Designing a minibinder against the abasic site processing protein from Brevundimonas

The target is the abasic site processing protein from Brevundimonas, and the sequence given here may be a single domain of it.

Target sequence: MCNEYQLILPFDDIIAAFNQTGDRLVFPGGMPNFGPMASIRIGDRAPVIHMGKAGPEVLMTPWAWKGPGGRPVFNFRSDGRSFQGSHRCLIPSDGFFEFTDAEPGQKRKTKWRFTLAGQRLFWVAGLIKDGAFAMLTTEPGVDIATYHDRQIVVLRPQDGAAWLNLQTPHDDLLRALPAGSLDAEKVFPVAA

Starting binder, 63 residues: QALFGDDDDDDENKLAMMNWLLEQIAEAAGKDPEEARQLLKMLIMVANGNGESIFNYDYDEDQ

Modelled complex:
Amino acid sequence: MCNEYQLILPFDDIIAAFNQTGDRLVFPGGMPNFGPMASIRIGDRAPVIHMGKAGPEVLMTPWAWKGPGGRPVFNFRSDGRSFQGSHRCLIPSDGFFEFTDAEPGQKRKTKWRFTLAGQRLFWVAGLIKDGAFAMLTTEPGVDIATYHDRQIVVLRPQDGAAWLNLQTPHDDLLRALPAGSLDAEKVFPVAA
Amino acid sequence: QALFGDDDDDDENKLAMMNWLLEQIAEAAGKDPEEARQLLKMLIMVANGNGESIFNYDYDEDQ
């Protein structure tokens, strides 16, 4: 399951991507200031977009909340659920990682980066609870199925407002994108 | 680079999970001994390379 992603693009690109929804980010506490993050891991603070009192705004919050028995919750199944009363968020990203078994002769697992084809940035659909966020997951599409038996819910830039402003359940929104939507790049081991 | 340690992203994700668990154990200590015990079991599993269920956990209950 996804436990690492990146956000290297400048904050202005996040704003531009959000503007594709037709809504506008607000900054009641001022503009957030953060640098490129090549490896966002569980427990790291990262920017997410949620619906604040004045409109959609950026929140810096850690990844993972504490679930029953103290178990970390950093991925959350979306299958067959209603999120009408949930605290929803968009998690901006320009790539996420999955790990597969080590290749013959390698000790470390194979690391893959996934990006949204034709887009500089995408959203992961998420939830906020107890001052932390988690990523929604769904059944894997063709682009992910050979790497893992679940995938995070990737949203195109223009679809972010539909998740934030969810008035009724939107099963089509919380599904894998069509085949060919995600590009995979092996980042370890490097090519011989 | 036989003399250098590997640049092991899997170890960094393991360390991130261990740090998160240590913070939760510290918070639970003295308040909820059963939760602290469960968190310690998870920490030991991660430390011993048996943390796959934690890393691959896909929470499927409403909360």

Structures and binding effects alike were computed with a model; nothing here was measured in the laboratory.

The first step placed leucine in place of Phe55, in the binder's third helix. Phe55 made only slight contact with Met1, Asn3 and Phe74 of the target. Leucine in place of Phe55 was predicted to be beneficial for binding the target relative to the parent, and by a large margin, so it was carried forward. Leu55 itself still made only light contact, with Asn3 and Phe74. Around it, the binder's Met42 now reached Gly70, Tyr57 reached Pro72 and Glu61 reached Phe76, while Glu35 lost Gly70 and Asp60 lost a backbone hydrogen bond to Arg81. The smaller side chain may have let its neighbors settle better, but these modest shifts do not fully explain so large a gain.

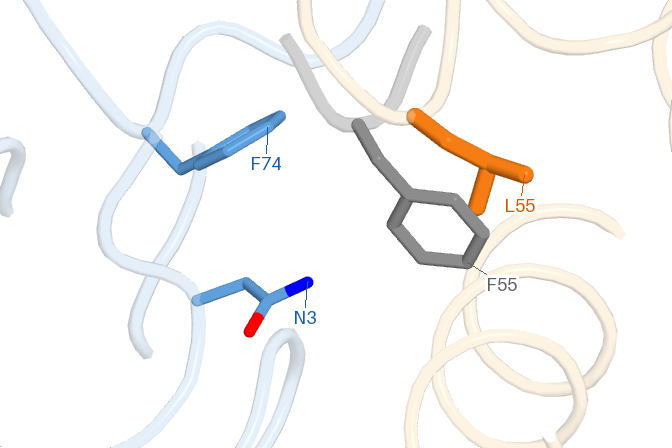
Leucine in place of Phe55, with the old side chain in gray, the new one in orange and the target's Asn3 and Phe74 in blue. Only one of the repeated predictions is pictured each time, with dashes for its possible hydrogen bonds; a bond that most other predictions lack is treated as absent in the text.

The second step placed leucine in place of Gln38, in the second helix. Gln38 only grazed the target's Gly69. The predicted binding of this variant paralleled the parent's, and the parent was kept. Leu38 grazed the same glycine. A side chain with so little contact probably had little to lose or gain from a change in polarity.

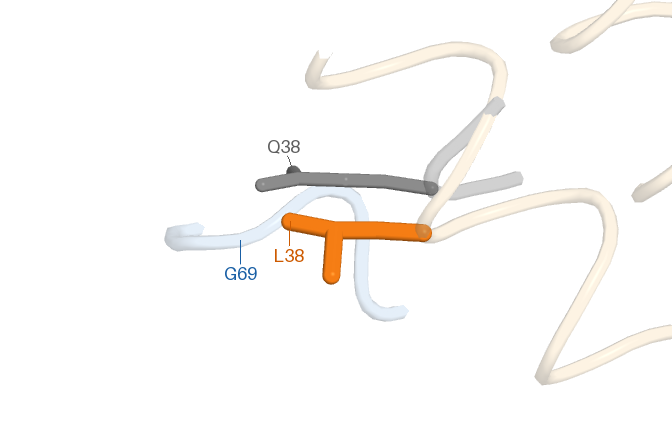
Leucine in place of Gln38, shown with the target's Gly69.

The third step placed isoleucine in place of Asp8, in the loop before the first helix. Asp8 lay against Arg108 of the target. Predicted classification of the mutant: affinity-neutral, so the parent stayed as it was. Ile8 had no steady contact with the target, while the binder's Tyr57 picked up Phe74. One might expect an acid beside an arginine to be worth keeping, yet the model showed no salt bridge between the two, which may be why losing the charge cost little.

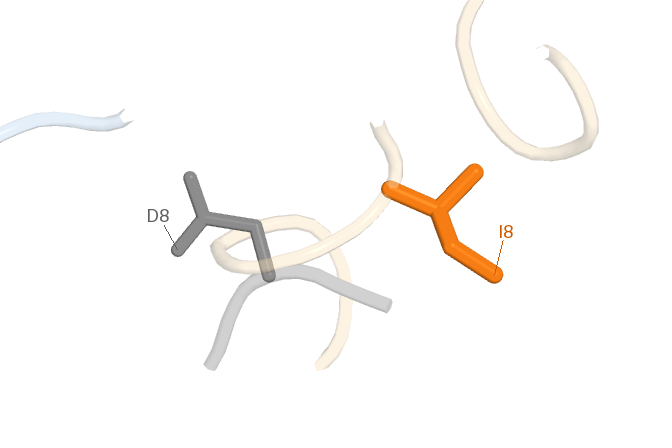
Isoleucine in place of Asp8, with the old binder laid onto the new pose; no target residue is close enough to be drawn.

The fourth step combined three mutations: aspartate in place of Gly5, tyrosine in place of Asp10 and histidine in place of Tyr57. Gly5, in the leading loop, had no steady contact with the target. Asp10, in the first helix, lay against Lys109, and Tyr57, in the loop after the third helix, lay against Arg71 and Pro72. What the triple variant was predicted to do to binding, relative to the parent, was to improve it, and all three mutations were carried forward. Asp5 lightly touched Arg108, Tyr10 covered both Phe99 and Lys109, and His57 rested on Arg71 and Phe74. The backbone of Leu55 also gained a hydrogen bond to Asn3. An aromatic ring at position 10 plausibly suits Phe99, but the three changes came together and the credit cannot be divided.

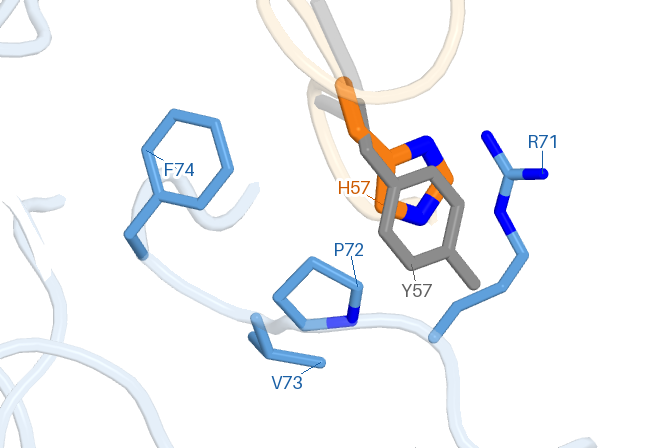
Histidine in place of Tyr57, shown with the target's Arg71, Pro72, Val73 and Phe74.

The fifth step placed leucine in place of Met17, in the first helix. Met17 lay against Ile42, Pro72 and Phe74 of the target. Following this mutation, predicted binding was essentially unaltered, and the parent was kept. Leu17 touched Ile42 and Pro72 only lightly, while the binder's Asn13 reached Glu4 and Leu55 made closer contact with Asn3. Both side chains are nonpolar, which probably explains why the exchange was tolerated.

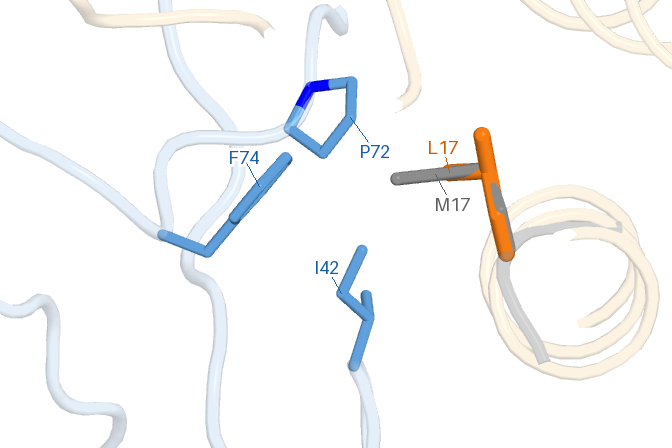
Leucine in place of Met17, shown with the target's Ile42, Pro72 and Phe74.

The sixth step again placed leucine in place of Met17, now together with asparagine in place of Asp7 and asparagine in place of Asp62. Asp7, in the leading loop, held Arg108 through a backbone hydrogen bond. Asp62, near the end of the chain, made a salt bridge with Arg81. The combination was predicted to be neutral for binding relative to the parent, and none of it was carried forward. Asn7 kept the backbone hydrogen bond, as a change of side chain allows. Asn62 replaced the salt bridge with a hydrogen bond to Arg81, and Leu17 touched only Pro72, lightly. Asn13 and Leu55 made the same small gains as in the fifth step, while His57 lost Arg71.

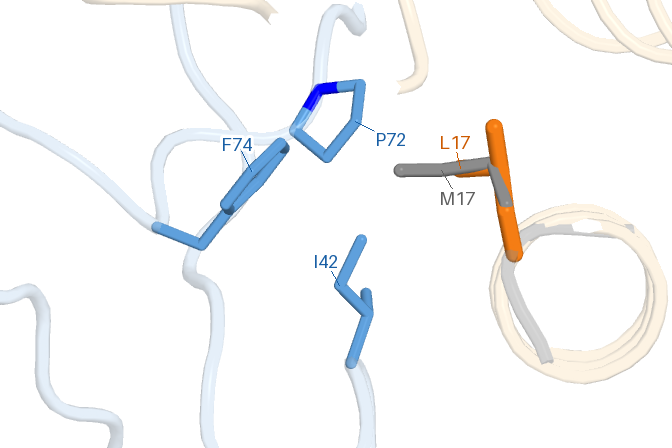
Leucine in place of Met17 in the triple variant, shown with the target's Ile42, Pro72 and Phe74.

The seventh step placed arginine in place of Leu40, in the second helix. Leu40 had no steady contact with the target. The variant's predicted binding was on a par with the parent's, and the parent was kept. Arg40 had no steady contact either, so even a large change, from a nonpolar side chain to a charged one, had little at the interface to act on.

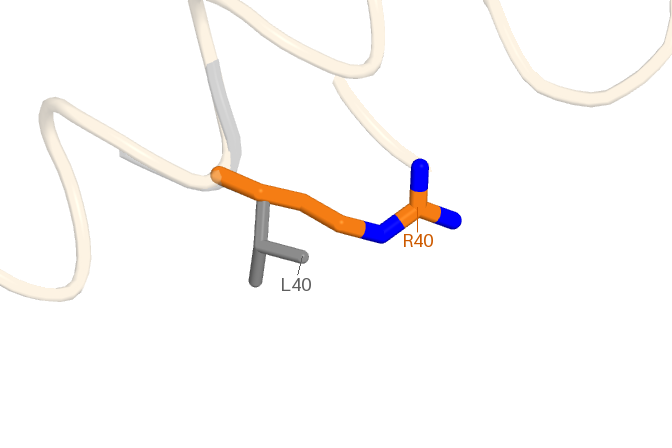
Arginine in place of Leu40; no target residue is close enough to be drawn.

The eighth step placed phenylalanine in place of Tyr59, in the loop after the third helix. Tyr59 lay against Pro68, Val73 and Phe76 of the target, and its backbone paired with that of Asn75 and Arg77. Predicted classification of the mutant: strongly affinity-reducing, and the parent was kept. The model could not place the variant on the target with confidence, so its new contacts cannot be read. Phenylalanine keeps the ring and lacks only the hydroxyl group, which suggests that the hydroxyl matters here, though the listed contacts do not show how.

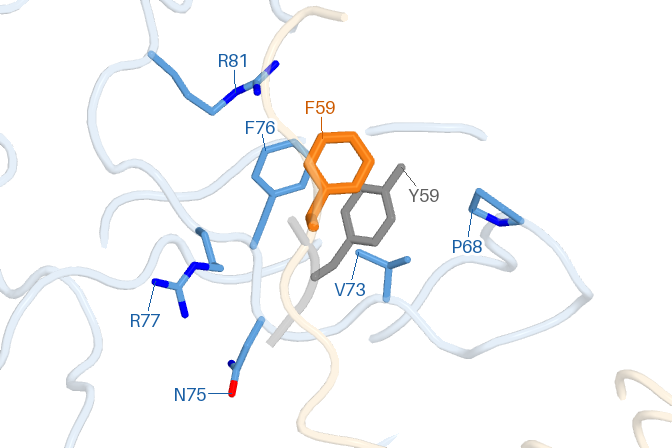
Phenylalanine in place of Tyr59, with the variant laid onto the earlier design's pose and the target's Pro68, Val73, Asn75, Phe76, Arg77 and Arg81 drawn.

The ninth step placed asparagine in place of Asp62 on its own. In the parent, Asp62 made its salt bridge with Arg81. What this mutation was predicted to do to binding, relative to the parent, was essentially nothing, and it was not carried forward. Asn62 only brushed against Arg81. The salt bridge at this position therefore seems to add little, perhaps because Glu61 also pairs with Arg81.

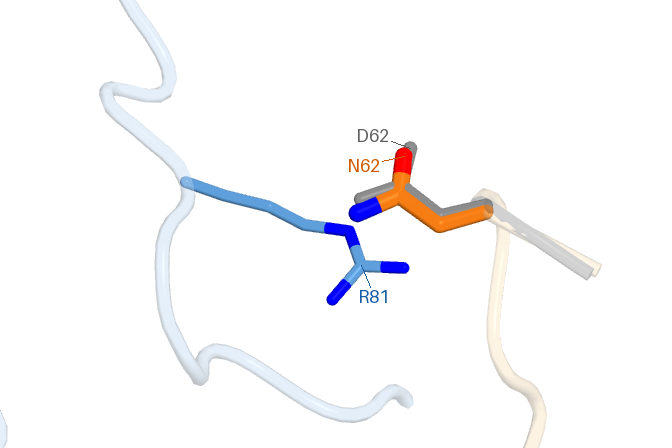
Asparagine in place of Asp62, shown with the target's Arg81.

The tenth step combined methionine in place of Tyr59, methionine in place of Glu61 and glutamine in place of Asp62. Tyr59 had the contacts described above, Glu61 lay against Phe76 and Arg81 with a salt bridge to the arginine, and Asp62 had its own salt bridge to Arg81. Following these mutations, predicted binding was greatly reduced, and the parent was kept. Again the model found no reliable placement. The set removed an aromatic ring and two negative charges at once, so the loss cannot be pinned on any one of them.

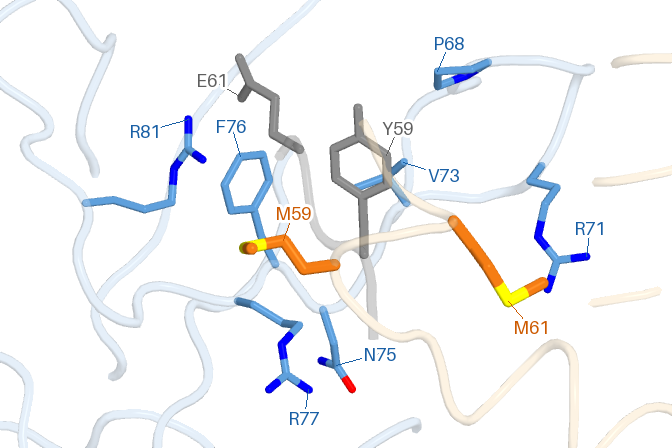
Methionine in place of Tyr59 and of Glu61, with the variant laid onto the earlier design's pose and the target's Pro68, Arg71, Val73, Asn75, Phe76, Arg77 and Arg81 drawn.

The eleventh step placed valine in place of Glu52, in the third helix. Glu52 made only faint contact with Lys109 of the target. The mutation was predicted to be highly detrimental to binding relative to the parent, which was kept. No trustworthy pose came out of the model. Losing a negative charge near a lysine may have contributed, but so faint a contact does not account for a loss of this size.

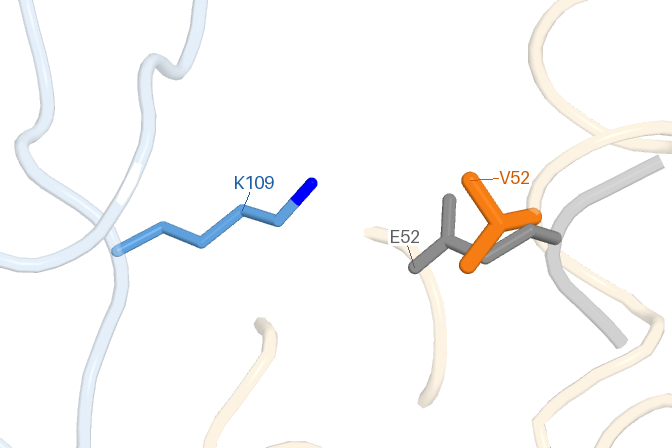
Valine in place of Glu52, shown with the target's Lys109.

The twelfth step placed aspartate in place of Glu61. Glu61 lay against Phe76 and Arg81 and made a salt bridge with the arginine. The variant was predicted to underperform the parent, and the parent was kept. Asp61 still touched Phe76 but lost Arg81 altogether. The charge was unchanged, so the likely reason is length: aspartate is one carbon shorter.

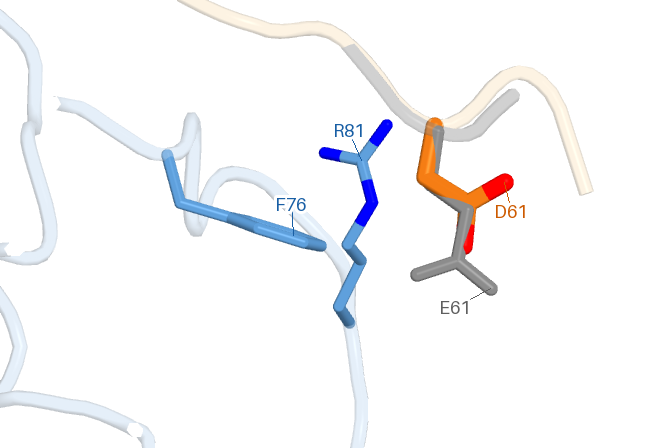
Aspartate in place of Glu61, shown with the target's Phe76 and Arg81.

The thirteenth step placed valine in place of Asn13, in the first helix. Asn13 lay against Asn3 and Arg41 and hydrogen-bonded to Asn3, Glu4 and Arg41. Predicted classification of the mutant: affinity-enhancing, and it was carried forward. Val13 gave up those hydrogen bonds and lay against Asn3 and Phe99. A nonpolar side chain probably suits the ring of Phe99 better than the polar asparagine did.

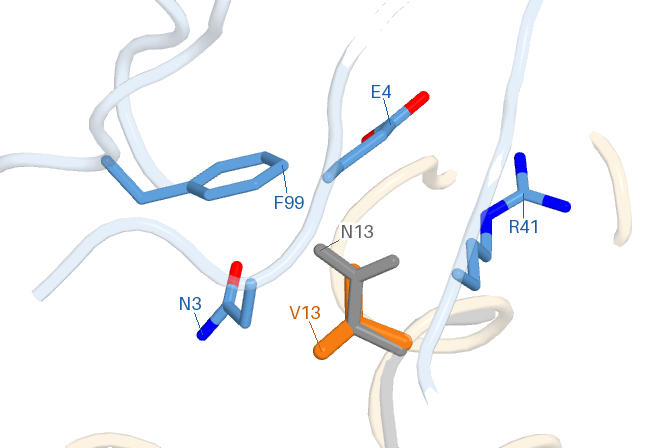
Valine in place of Asn13, shown with the target's Asn3, Glu4, Arg41 and Phe99.

The fourteenth step placed serine in place of Ala16, in the first helix. Ala16 lay against Arg41. The predicted effect on binding, relative to the parent, was essentially nil, and the parent was kept. Ser16 stayed on Arg41 and its side chain added a hydrogen bond to the backbone of Ile42. The cost of burying a polar hydroxyl may have offset that bond.

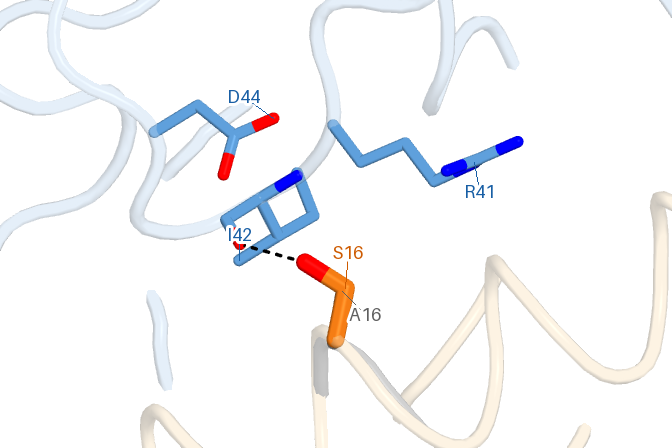
Serine in place of Ala16, shown with the target's Arg41, Ile42 and Asp44.

The fifteenth step combined leucine in place of Trp20, isoleucine in place of Asn56 and glutamine in place of His57. Trp20, in the first helix, covered Ile42, Ala64, Trp65, Lys66 and Pro72. The side chain of Asn56 hydrogen-bonded to the backbone of Met1, and His57 lay against Arg71 and Phe74. Following these mutations, predicted binding was greatly reduced, and the parent was kept. The model gave no dependable pose. Losing the broad tryptophan surface is a plausible contributor, but the three changes were not separated.

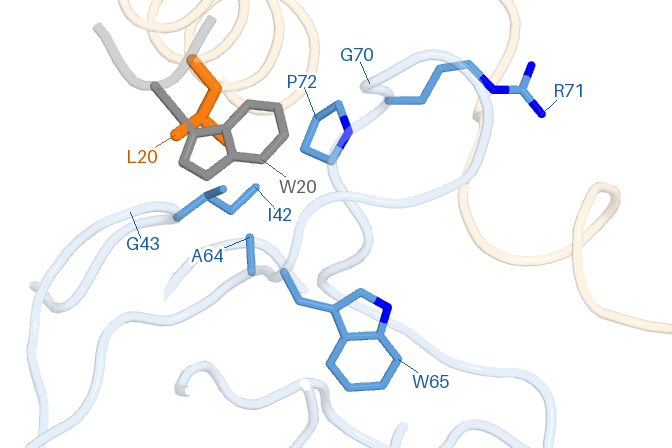
Leucine in place of Trp20, shown with the target's Ile42, Gly43, Ala64, Trp65, Gly70, Arg71 and Pro72.

The sixteenth step combined leucine in place of Gln24, isoleucine in place of Leu39 and valine in place of Ile54. Gln24 lightly touched Lys66, Leu39 lay against Gly70, and Ile54 lay against Pro72. The combination was predicted to be strongly detrimental to binding relative to the parent, which was kept. Once more the variant could not be placed with confidence. All three replacements are nonpolar and two are conservative, so the contacts do not explain the size of the loss, nor which change caused it.

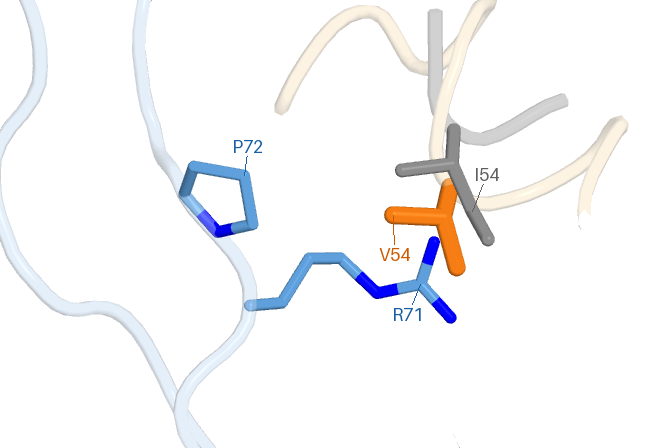
Valine in place of Ile54, shown with the target's Arg71 and Pro72.

The best design overall was the parent from the thirteenth step. It carries aspartate at 5, tyrosine at 10, valine at 13, leucine at 55 and histidine at 57, and its predicted binding is far better than that of the starting design.

Best design: QALFDDDDDYDEVKLAMMNWLLEQIAEAAGKDPEEARQLLKMLIMVANGNGESILNHDYDEDQ

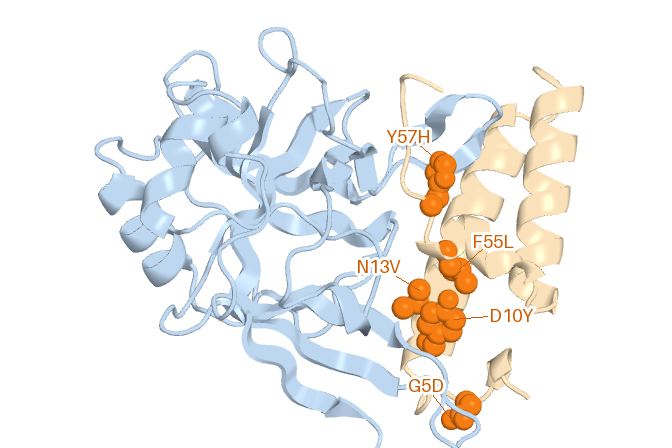
The whole final complex, with the target in pale blue, the binder in pale orange and the side chains that differ from the start as orange spheres.

What does this target want from a binder? The predictions favor keeping Tyr59, which sits among Pro68, Val73 and Phe76; even phenylalanine was costly there. They favor glutamate at 61, long enough to reach Arg81, whereas the charge at 62 looks dispensable, since asparagine did as well. Around Asn3 and Phe99 they favor a nonpolar side chain at 13, and perhaps an aromatic one at 10, though tyrosine there was never tested alone. At 55, leucine is favored over phenylalanine. Position 17 accepts methionine or leucine against Ile42 and Pro72, and position 16 needs only something small beside Arg41.

The target's surface is rich in arginine and lysine, and the final model meets it with acids: Asp9 on Lys111, Glu35 on Lys66, and Asp58 on Arg77 and Arg150. These were never varied, so their worth is inferred from contacts alone. Glu52 is best left in place, although its role is unclear. It also seems prudent to avoid changing Trp20, Asn56 and His57 together, or Gln24, Leu39 and Ile54 together, until each has been tried singly. Positions 38 and 40, with little or no contact, offer little leverage.